The target is a universal stress protein family protein from Desulfatibacillum, and the binder is a 94-residue minibinder. Everything below, structures and outcomes alike, is computed; none of it has been measured in an assay.

Target sequence: MKKVLVGMDSRTENFWPFIYAVNLAKRVQMKLYVLLVMSPQRSPSESEKGPQGGSSFRKRLETLISDGRSMGISIEYYIANGSFKEELMGLIQDQEISLLVLGAPPAGTRGDLEKMDSLLEEIKFRTSCRIEVVHPRNPAQEKIRNG
Starting binder sequence: MEIEFESRERLGIYIRRPGRDRDGRYYIDLMVPKEDFRKFVSRILEILQDPDFDIPGITFEIDNDDDDDPDYTNITIYSDDEDDLLEVLRRLLA

A model of the two together, with the target as the first chain:
């Protein structure tokens, strides 16, 4: 059985990699692992820029996870604090993940782009995990399996 | 083709024949030197992050199977639209 990890960062507030993985799981028998890394506050103003902070995103993600489970998809959910790279690498190794699904960084997040290229390099050369990076804004991809 | 020659001479990458997967997505498979992997991935991410890049449904996949050439690795770019893939390639070569 394929083990697929969806890596999510509370700062990006992007559900697309999870939605992509759920649609994949409808087509192919797999076990989903969802990792949400809650970023520590760098300053109070940064934590207030998103919609009601990370707890709103987390509640919405947990609703989506519940929906996926009700469709019969095996989903394990992990929440961690700290370094996104370190938590991902640890889970990939501990659970022997075969595929990692990540969302492409949104526009205007250059610091996250530099962290992403370093992360992808480390995963490529230090694990046997395959990686899919998905770009948002195509709702039709959510329905590829329904056709 | 001019793109295949230019990509080899300017970026040191090789383009394998474009195709279509069984789900109807177009794809281009790129052989990228391992020593330049981070720079190349960073370039793809910059293209996807560009606010003027309004091409939905681009996915790239980093394979981790054994490579035919140990100095290269494969990156596959997928899209529902072949012209969108050509636009990504054009931006990579810019």
């Amino acid at each position: 059985m394929k083990k697929v990890l969806v890596g999510m960062d509370s700062r990006t507030e992007n559900f697309w990699p999870f939605i992509y993985a759920v649609n994949l799981a409808k087509r192919v028998q797999m076990k989903l692992y969802v990792l949400l890394v809650m970023s520590p506050q760098r300053s109070p103003s940064e934590s207030e820029k998103g919609p009601q902070g990370g707890s709103s995103f987390r509640k919405r993600l947990e609703t989506l996870i519940s929906d996926g489970r009700s469709m019969g998809i095996s989903i394990e959910y992990y929440i961690a604090n700290g370094s996104f790279k370190e938590e991902l690498m640890g889970l990939i190794q501990d659970q022997e993940i075969s595929l990692l699904v990540l969302g492409a960084p949104p526009a205007g997040t250059r610091g996250d782009l530099e962290k992403m290229d370093s992360l992808l390099e480390e995963i490529k050369f230090r694990t046997s995990c395959r990686i899919e990076v998905v770009h948002p804004r195509n709702p039709a991809q959510e329905k590829i399996r329904n056709g | 083709m001019e793109i295949e020659f230019e990509s080899r001479e300017r970026l040191g990458i090789y383009i394998r024949r474009p195709g279509r997967d069984r789900d109807g997505r177009y794809y281009i498979d790129l052989m990228v030197p391992k020593e330049d992997f981070r720079k190349f991935v960073s370039r793809i991410l910059e293209i996807l992050q560009d606010p003027d890049f309004d091409i939905p449904g681009i996915t790239f996949e980093i394979d981790n199977d054994d490579d035919d050439d140990p100095d290269y690795t494969n990156i596959t770019i997928y899209s529902d639209d072949e012209d969108d893939l050509l636009e990504v390639l054009r931006r990579l070569l810019a």

The starting design sits on the target with two main elements. Its first helix lies across the target's helical surface: Phe37 packs on the target's Glu121, Lys124 and Phe125, Arg38 forms salt bridges with the target's Asp117 and Glu121, and Leu45 rests on the target's Leu113, Met116 and Asp117. Its fourth strand runs beside a target strand, where Phe60 and Ile62 share backbone hydrogen bonds with the target's Val133 and Ile131. Nearby, the side chain of Asn64, in a loop, hydrogen-bonds to the target's backbone. This is the first working design, and each trial is compared with the working design of its moment.

Trial 1 combines three changes: lysine 34 to arginine, aspartate 54 to leucine and phenylalanine 60 to tyrosine. Lys34, on the first helix, packs on the target's Phe125; Asp54, in a loop, has no steady contact; Phe60, on the fourth strand, packs on the target's Leu120 and Val133. When the three are modeled together, the complex is predicted to be strongly destabilized, so the working design stays as it was. Arg34 still packs on Phe125, but Tyr60 loses Leu120 while keeping Val133 and its backbone hydrogen bond. Tyrosine's added polar group may suit these nonpolar neighbors poorly, though the trial cannot separate the three changes.

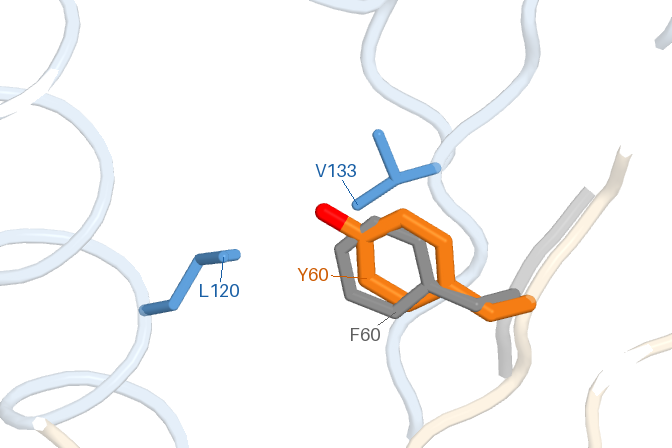
Phenylalanine 60 to tyrosine, with the old side chain gray, the new one orange and the target's Leu120 and Val133 blue. These views use one predicted model apiece and draw its polar contacts as dashes; some don't hold up in repeat predictions, and the text doesn't count them.

Trial 2 changes leucine 45 to arginine, leucine 48 to arginine and phenylalanine 53 to tryptophan. Leu45 and Leu48 are on the first helix, Leu48 against the target's His135; Phe53, in a loop, only grazes that histidine. Relative to the working design, the trio is predicted to disfavor complex formation heavily, and it is dropped. The model places none of the new side chains reliably, so there are no new contacts to read. One plausible reason is that two positive charges replace two nonpolar side chains in the helix's contact surface.

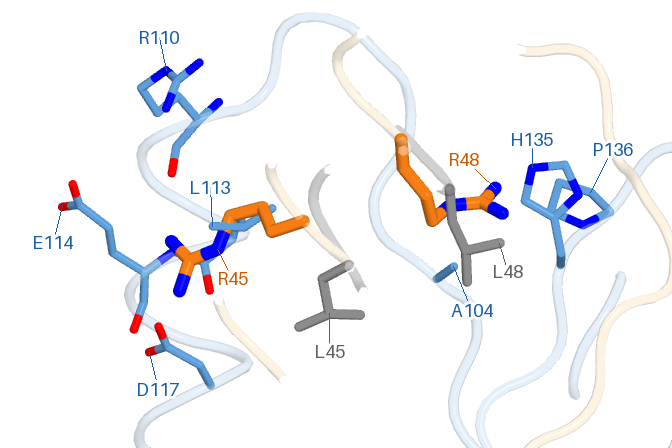
Leucines 45 and 48 to arginine, laid onto the earlier pose, near the target's Ala104, Arg110, Leu113, Glu114, Asp117, His135 and Pro136.

Trial 3 pairs isoleucine 55 to glycine with threonine 59 to valine. Ile55, in a loop, lightly touches the target's His135; Thr59, at the start of the fourth strand, packs on the target's Val134. Predicted affinity for the target improves, and both changes carry forward. Gly55 touches His135 as lightly as before, while Val59 packs on the target's Tyr20, Glu132 and Val134. Elsewhere Leu45 reaches the target's Ala104 and Asp54 forms a salt bridge with the target's Arg137. Valine's nonpolar side chain probably suits Tyr20 and Val134 better than threonine's, but glycine's share is unknown.

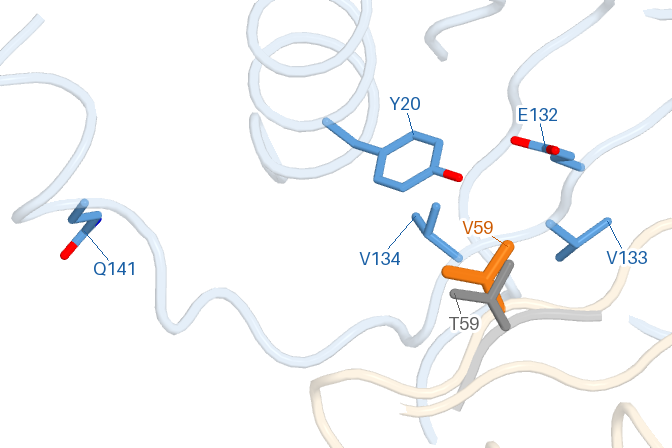
Threonine 59 to valine, beside the target's Tyr20, Glu132, Val133, Val134 and Gln141.

Trial 4 changes phenylalanine 37 to valine and phenylalanine 60 to leucine, trimming a ring from the helix and another from the strand. Phe37 packs on the target's Glu121, Lys124 and Phe125, and Phe60 on its Leu120 and Val133. The pair is predicted to make the binder far less sticky toward the target, and the working design stands. Val37 keeps only Lys124, and Leu60 keeps only its backbone hydrogen bond to Val133. Smaller side chains probably cover less of the target here, though the blame cannot be divided.

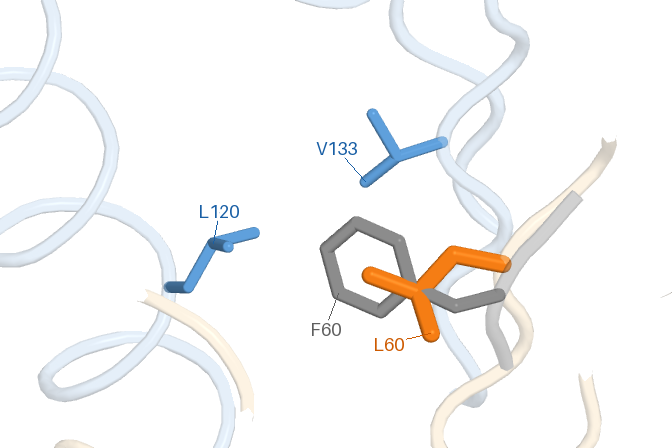
Phenylalanine 60 to leucine, beside the target's Leu120 and Val133.

Trial 5 changes valine 41 to isoleucine and isoleucine 62 to phenylalanine. Val41, on the helix, packs on the target's Asp117 and Leu120; Ile62, on the strand, packs on its Leu120, Lys124 and Ile131. Predicted affinity worsens greatly, and neither change is kept. Ile41 holds the same contacts, but Phe62 packs only on Ile131, and Phe60 loses Leu120. The added bulk may be hard to accommodate.

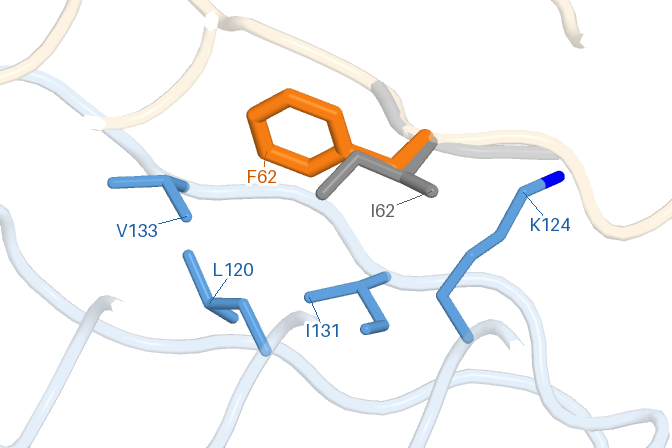
Isoleucine 62 to phenylalanine, near the target's Leu120, Lys124, Ile131 and Val133.

Trial 6 changes glutamate 61 to aspartate and aspartate 63 to proline, at the end of the strand and just after it. Glu61 forms a salt bridge with the target's Arg130 while sitting close to its Glu132, a like charge; the backbone of Asp63 hydrogen-bonds to the target's Lys124. When modeled, the complex is destabilized, and the working design is unchanged. Yet Asp61 keeps the salt bridge and Pro63 keeps its backbone hydrogen bond. The losses lie elsewhere, including Arg38's salt bridge with the target's Glu121, and the contacts do not show why.

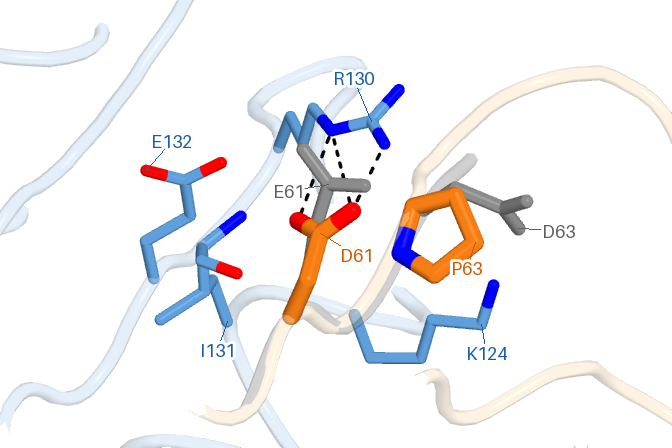
Glutamate 61 to aspartate and aspartate 63 to proline, near the target's Lys124, Arg130, Ile131 and Glu132.

Trial 7 changes glycine 55 to tyrosine and glutamate 61 to tyrosine. Gly55 barely meets the target's His135, and Glu61 has the contacts just described. The pair is predicted to leave complex formation about where it was, and it is not carried forward. Tyr55 still only grazes His135. Tyr61 gives up the salt bridge but packs on the target's Arg130 and Glu132, an exchange that may roughly balance.

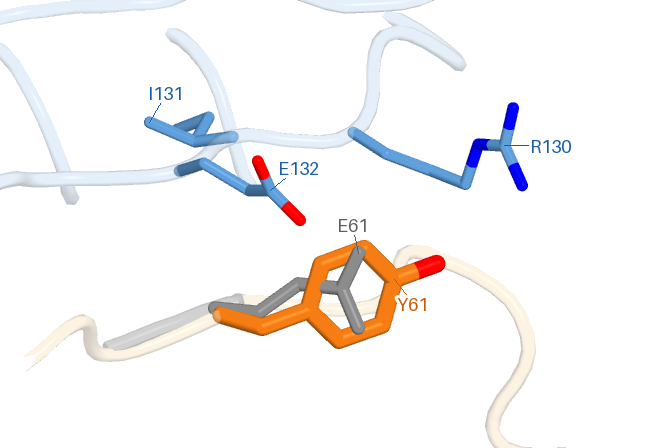
Glutamate 61 to tyrosine, beside the target's Arg130, Ile131 and Glu132.

Trial 8 changes phenylalanine 37 to glutamine and leucine 48 to tyrosine, both on the helix. Phe37 has the target's Glu121, Lys124 and Phe125 around it; Leu48 now packs on the target's Ala104 and His135. The binder is predicted to become much less sticky toward the target, so both changes are set aside. Tyr48 keeps its contacts and adds a backbone hydrogen bond to His135, whereas Gln37 retains only Lys124, and Arg38 loses its salt bridge with the target's Asp117. Polar glutamine is probably a poor stand-in for an aromatic ring against Phe125.

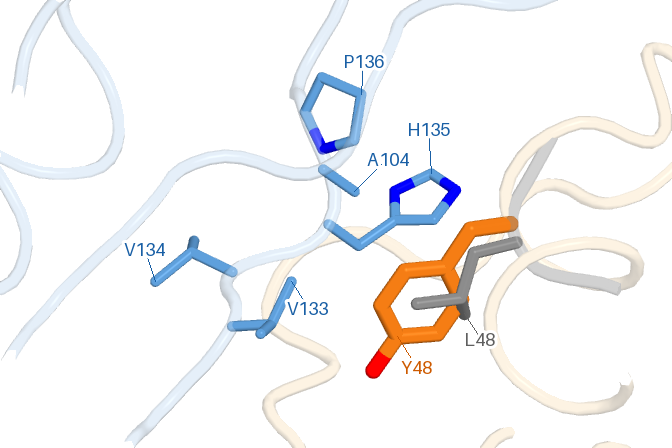
Leucine 48 to tyrosine, near the target's Ala104, Val133, Val134, His135 and Pro136.

Trial 9 changes serine 42 to proline, glutamate 46 to lysine and isoleucine 62 to valine. On the helix, Ser42 hydrogen-bonds to the target's Asp117 and Glu46 packs on its Leu113; on the strand, Ile62 packs on its Leu120, Lys124 and Ile131. Together they are predicted to disfavor the complex, and the working design remains. Pro42 packs on Asp117, Lys46 barely meets Leu113, and Arg38 loses its contacts with Asp117. Val62 loses Leu120, perhaps because it is smaller, but no single change can be blamed.

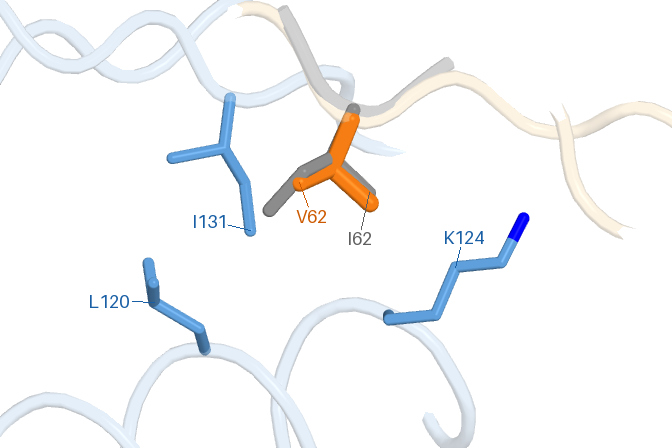
Isoleucine 62 to valine, beside the target's Leu120, Lys124 and Ile131.

Trial 10 changes aspartate 23 to leucine and aspartate 54 to glutamate, both in loops. Asp23 forms a salt bridge with the target's Arg27, and Asp54 with its Arg137. Predicted affinity is essentially maintained, and the working design is kept. Leu23 only skims the target's Leu24 and Arg27, and Glu54 finds no steady partner. Phe37 meanwhile gains the target's Leu120, which may help offset the lost charge pairs.

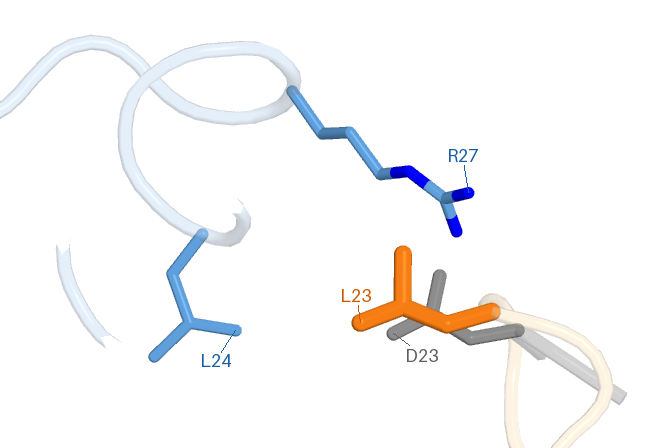
Aspartate 23 to leucine, near the target's Leu24 and Arg27.

Trial 11 changes aspartate 23 to phenylalanine, lysine 34 to aspartate and serine 42 to lysine. Asp23 pairs with the target's Arg27, Lys34 packs on its Phe125, and Ser42 hydrogen-bonds to its Asp117. When these are modeled, the complex is stabilized, and all three join the working design. Phe23 packs on the target's Arg27 and Val28, Asp34 still packs on Phe125, and Lys42 packs on Leu113 and Asp117. Phe23's large aromatic side chain likely offers more contact than the leucine tried there before, but the gain belongs to the set.

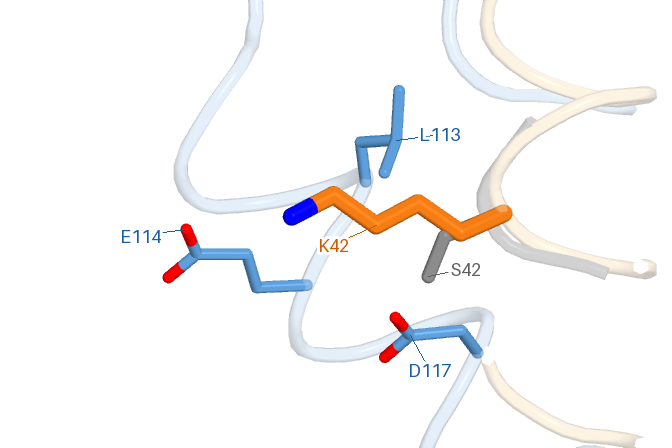
Serine 42 to lysine, near the target's Leu113, Glu114 and Asp117.

Trial 12 changes phenylalanine 37 to tyrosine, asparagine 64 to glutamate and aspartate 68 to glutamine. Phe37 now packs on the target's Leu120 as well as Glu121, Lys124 and Phe125. Asn64's side chain hydrogen-bonds to the target's backbone at Lys124, Thr127 and Cys129, and Asp68 just touches Lys124. Relative to the working design, the trio is predicted to be strongly unfavorable, and it is discarded. Tyr37 gains a hydrogen bond to the backbone of Leu120 but loses Phe125; Glu64 keeps only packing on the target's Ser128. Replacing a neutral amide with a negative charge may cost those hydrogen bonds.

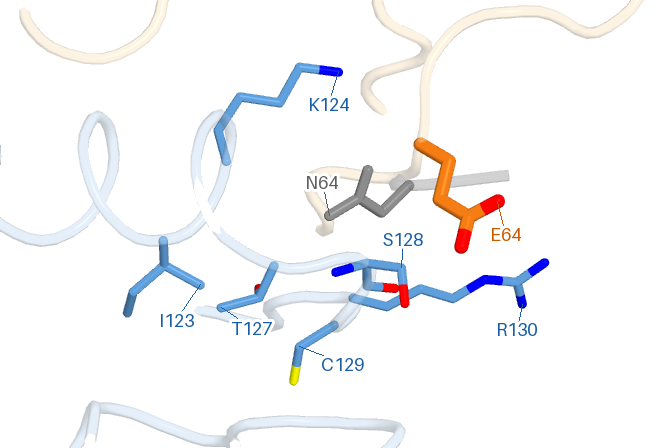
Asparagine 64 to glutamate, near the target's Ile123, Lys124, Thr127, Ser128, Cys129 and Arg130.

Trial 13 changes lysine 42 to arginine, leucine 48 to alanine and isoleucine 58 to valine. Lys42 packs on the target's Leu113 and Asp117, Leu48 packs on its His135, and Ile58, just before the strand, shares a backbone hydrogen bond with His135. Predicted affinity worsens, and the working design holds. Arg42 even adds a salt bridge with Asp117, and Val58 keeps its bond. Ala48 no longer packs on His135, plausibly because it is too small, though this may not be the whole cause.

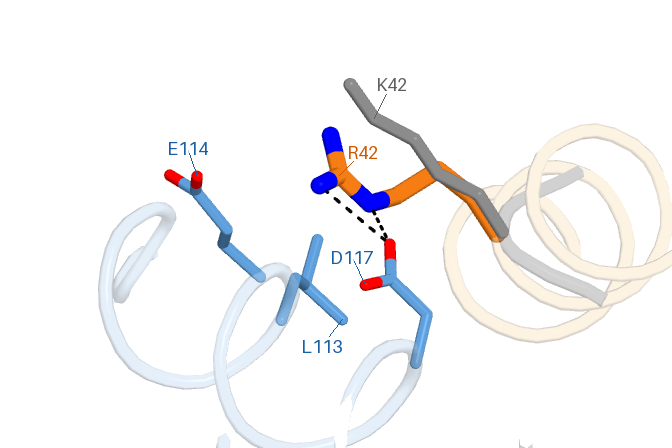
Lysine 42 to arginine, near the target's Leu113, Glu114 and Asp117.

Trial 14 changes phenylalanine 60 to glutamate and asparagine 64 to arginine. Phe60 packs on the target's Leu120 and Val133, and Asn64 holds its network of hydrogen bonds. The complex is predicted to be severely destabilized, and the changes go no further. Glu60 loses even the backbone hydrogen bond to Val133, and Arg64 loses all of Asn64's contacts and sits near Lys124. Both new charges look misplaced, one among nonpolar side chains and the other beside a like charge.

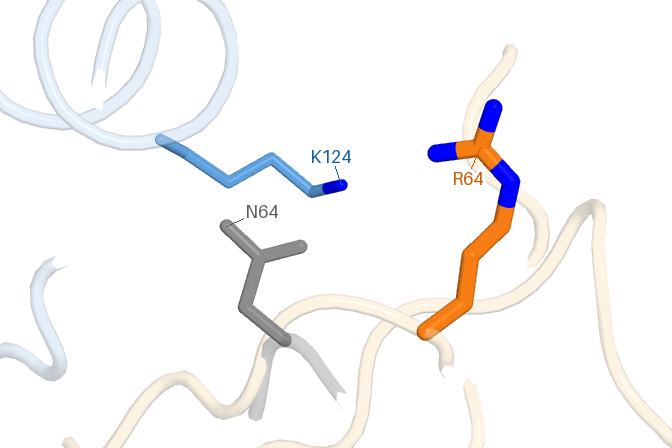
Asparagine 64 to arginine, with the old binder laid onto the new pose, beside the target's Lys124.

Trial 15 changes lysine 42 to leucine and phenylalanine 60 to isoleucine. Lys42 packs on the target's Leu113 and Asp117, Phe60 on its Leu120 and Val133. The binder is predicted to be neither more nor less sticky toward the target, and the working design is retained. Leu42 packs on the target's Arg110, Leu113, Glu114 and Asp117, while Ile60 keeps only its backbone hydrogen bond to Val133. Wider nonpolar contact at 42 may offset what is lost at 60.

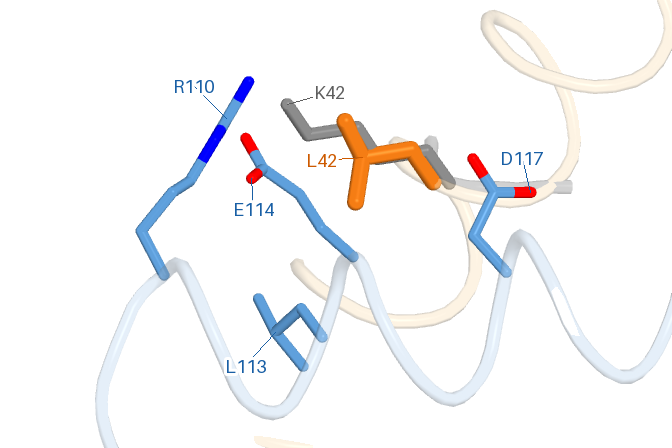
Lysine 42 to leucine, near the target's Arg110, Leu113, Glu114 and Asp117.

The best design overall is therefore the one reached in trial 11, carrying Phe23, Asp34, Lys42, Gly55 and Val59. It is predicted to bind better than the starting design.

Final binder sequence: MEIEFESRERLGIYIRRPGRDRFGRYYIDLMVPDEDFRKFVKRILEILQDPDFDGPGIVFEIDNDDDDDPDYTNITIYSDDEDDLLEVLRRLLA

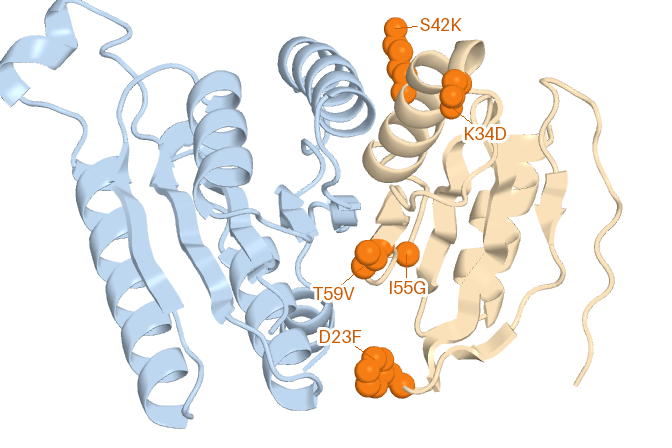
The whole final complex, target pale blue and binder pale orange, with side chains that differ from the start as orange spheres.

What this target wants, as far as the predictions favor anything, is a nonpolar helix face flanked by well-placed charge. Position 37 favors phenylalanine, against the target's Leu120 and Phe125: valine, glutamine and tyrosine each appear in a heavily disfavored set, though never alone. Leucine suits positions 45 and 48, near the target's Leu113 and His135, and arginine at both is best avoided. Arg38, never changed, pairs with the target's acidic Asp117 and Glu121. Position 42 is more flexible: lysine belongs to a favored set, and leucine to a neutral one.

On the strand, position 59 favors valine, near the target's Tyr20 and Val134. Position 60 calls for a nonpolar side chain and position 62 for isoleucine; phenylalanine fits the first, where isoleucine is also tolerated in company, but not evidently the second. Position 61 can apparently trade its salt bridge for an aromatic ring. In the loops, phenylalanine at 23 looks useful against the target's Arg27 and Val28, and asparagine at 64 is worth keeping for its hydrogen bonds; both charged replacements there fall in heavily disfavored sets. Because every trial combines changes, these are leanings to test one at a time, not settled rules.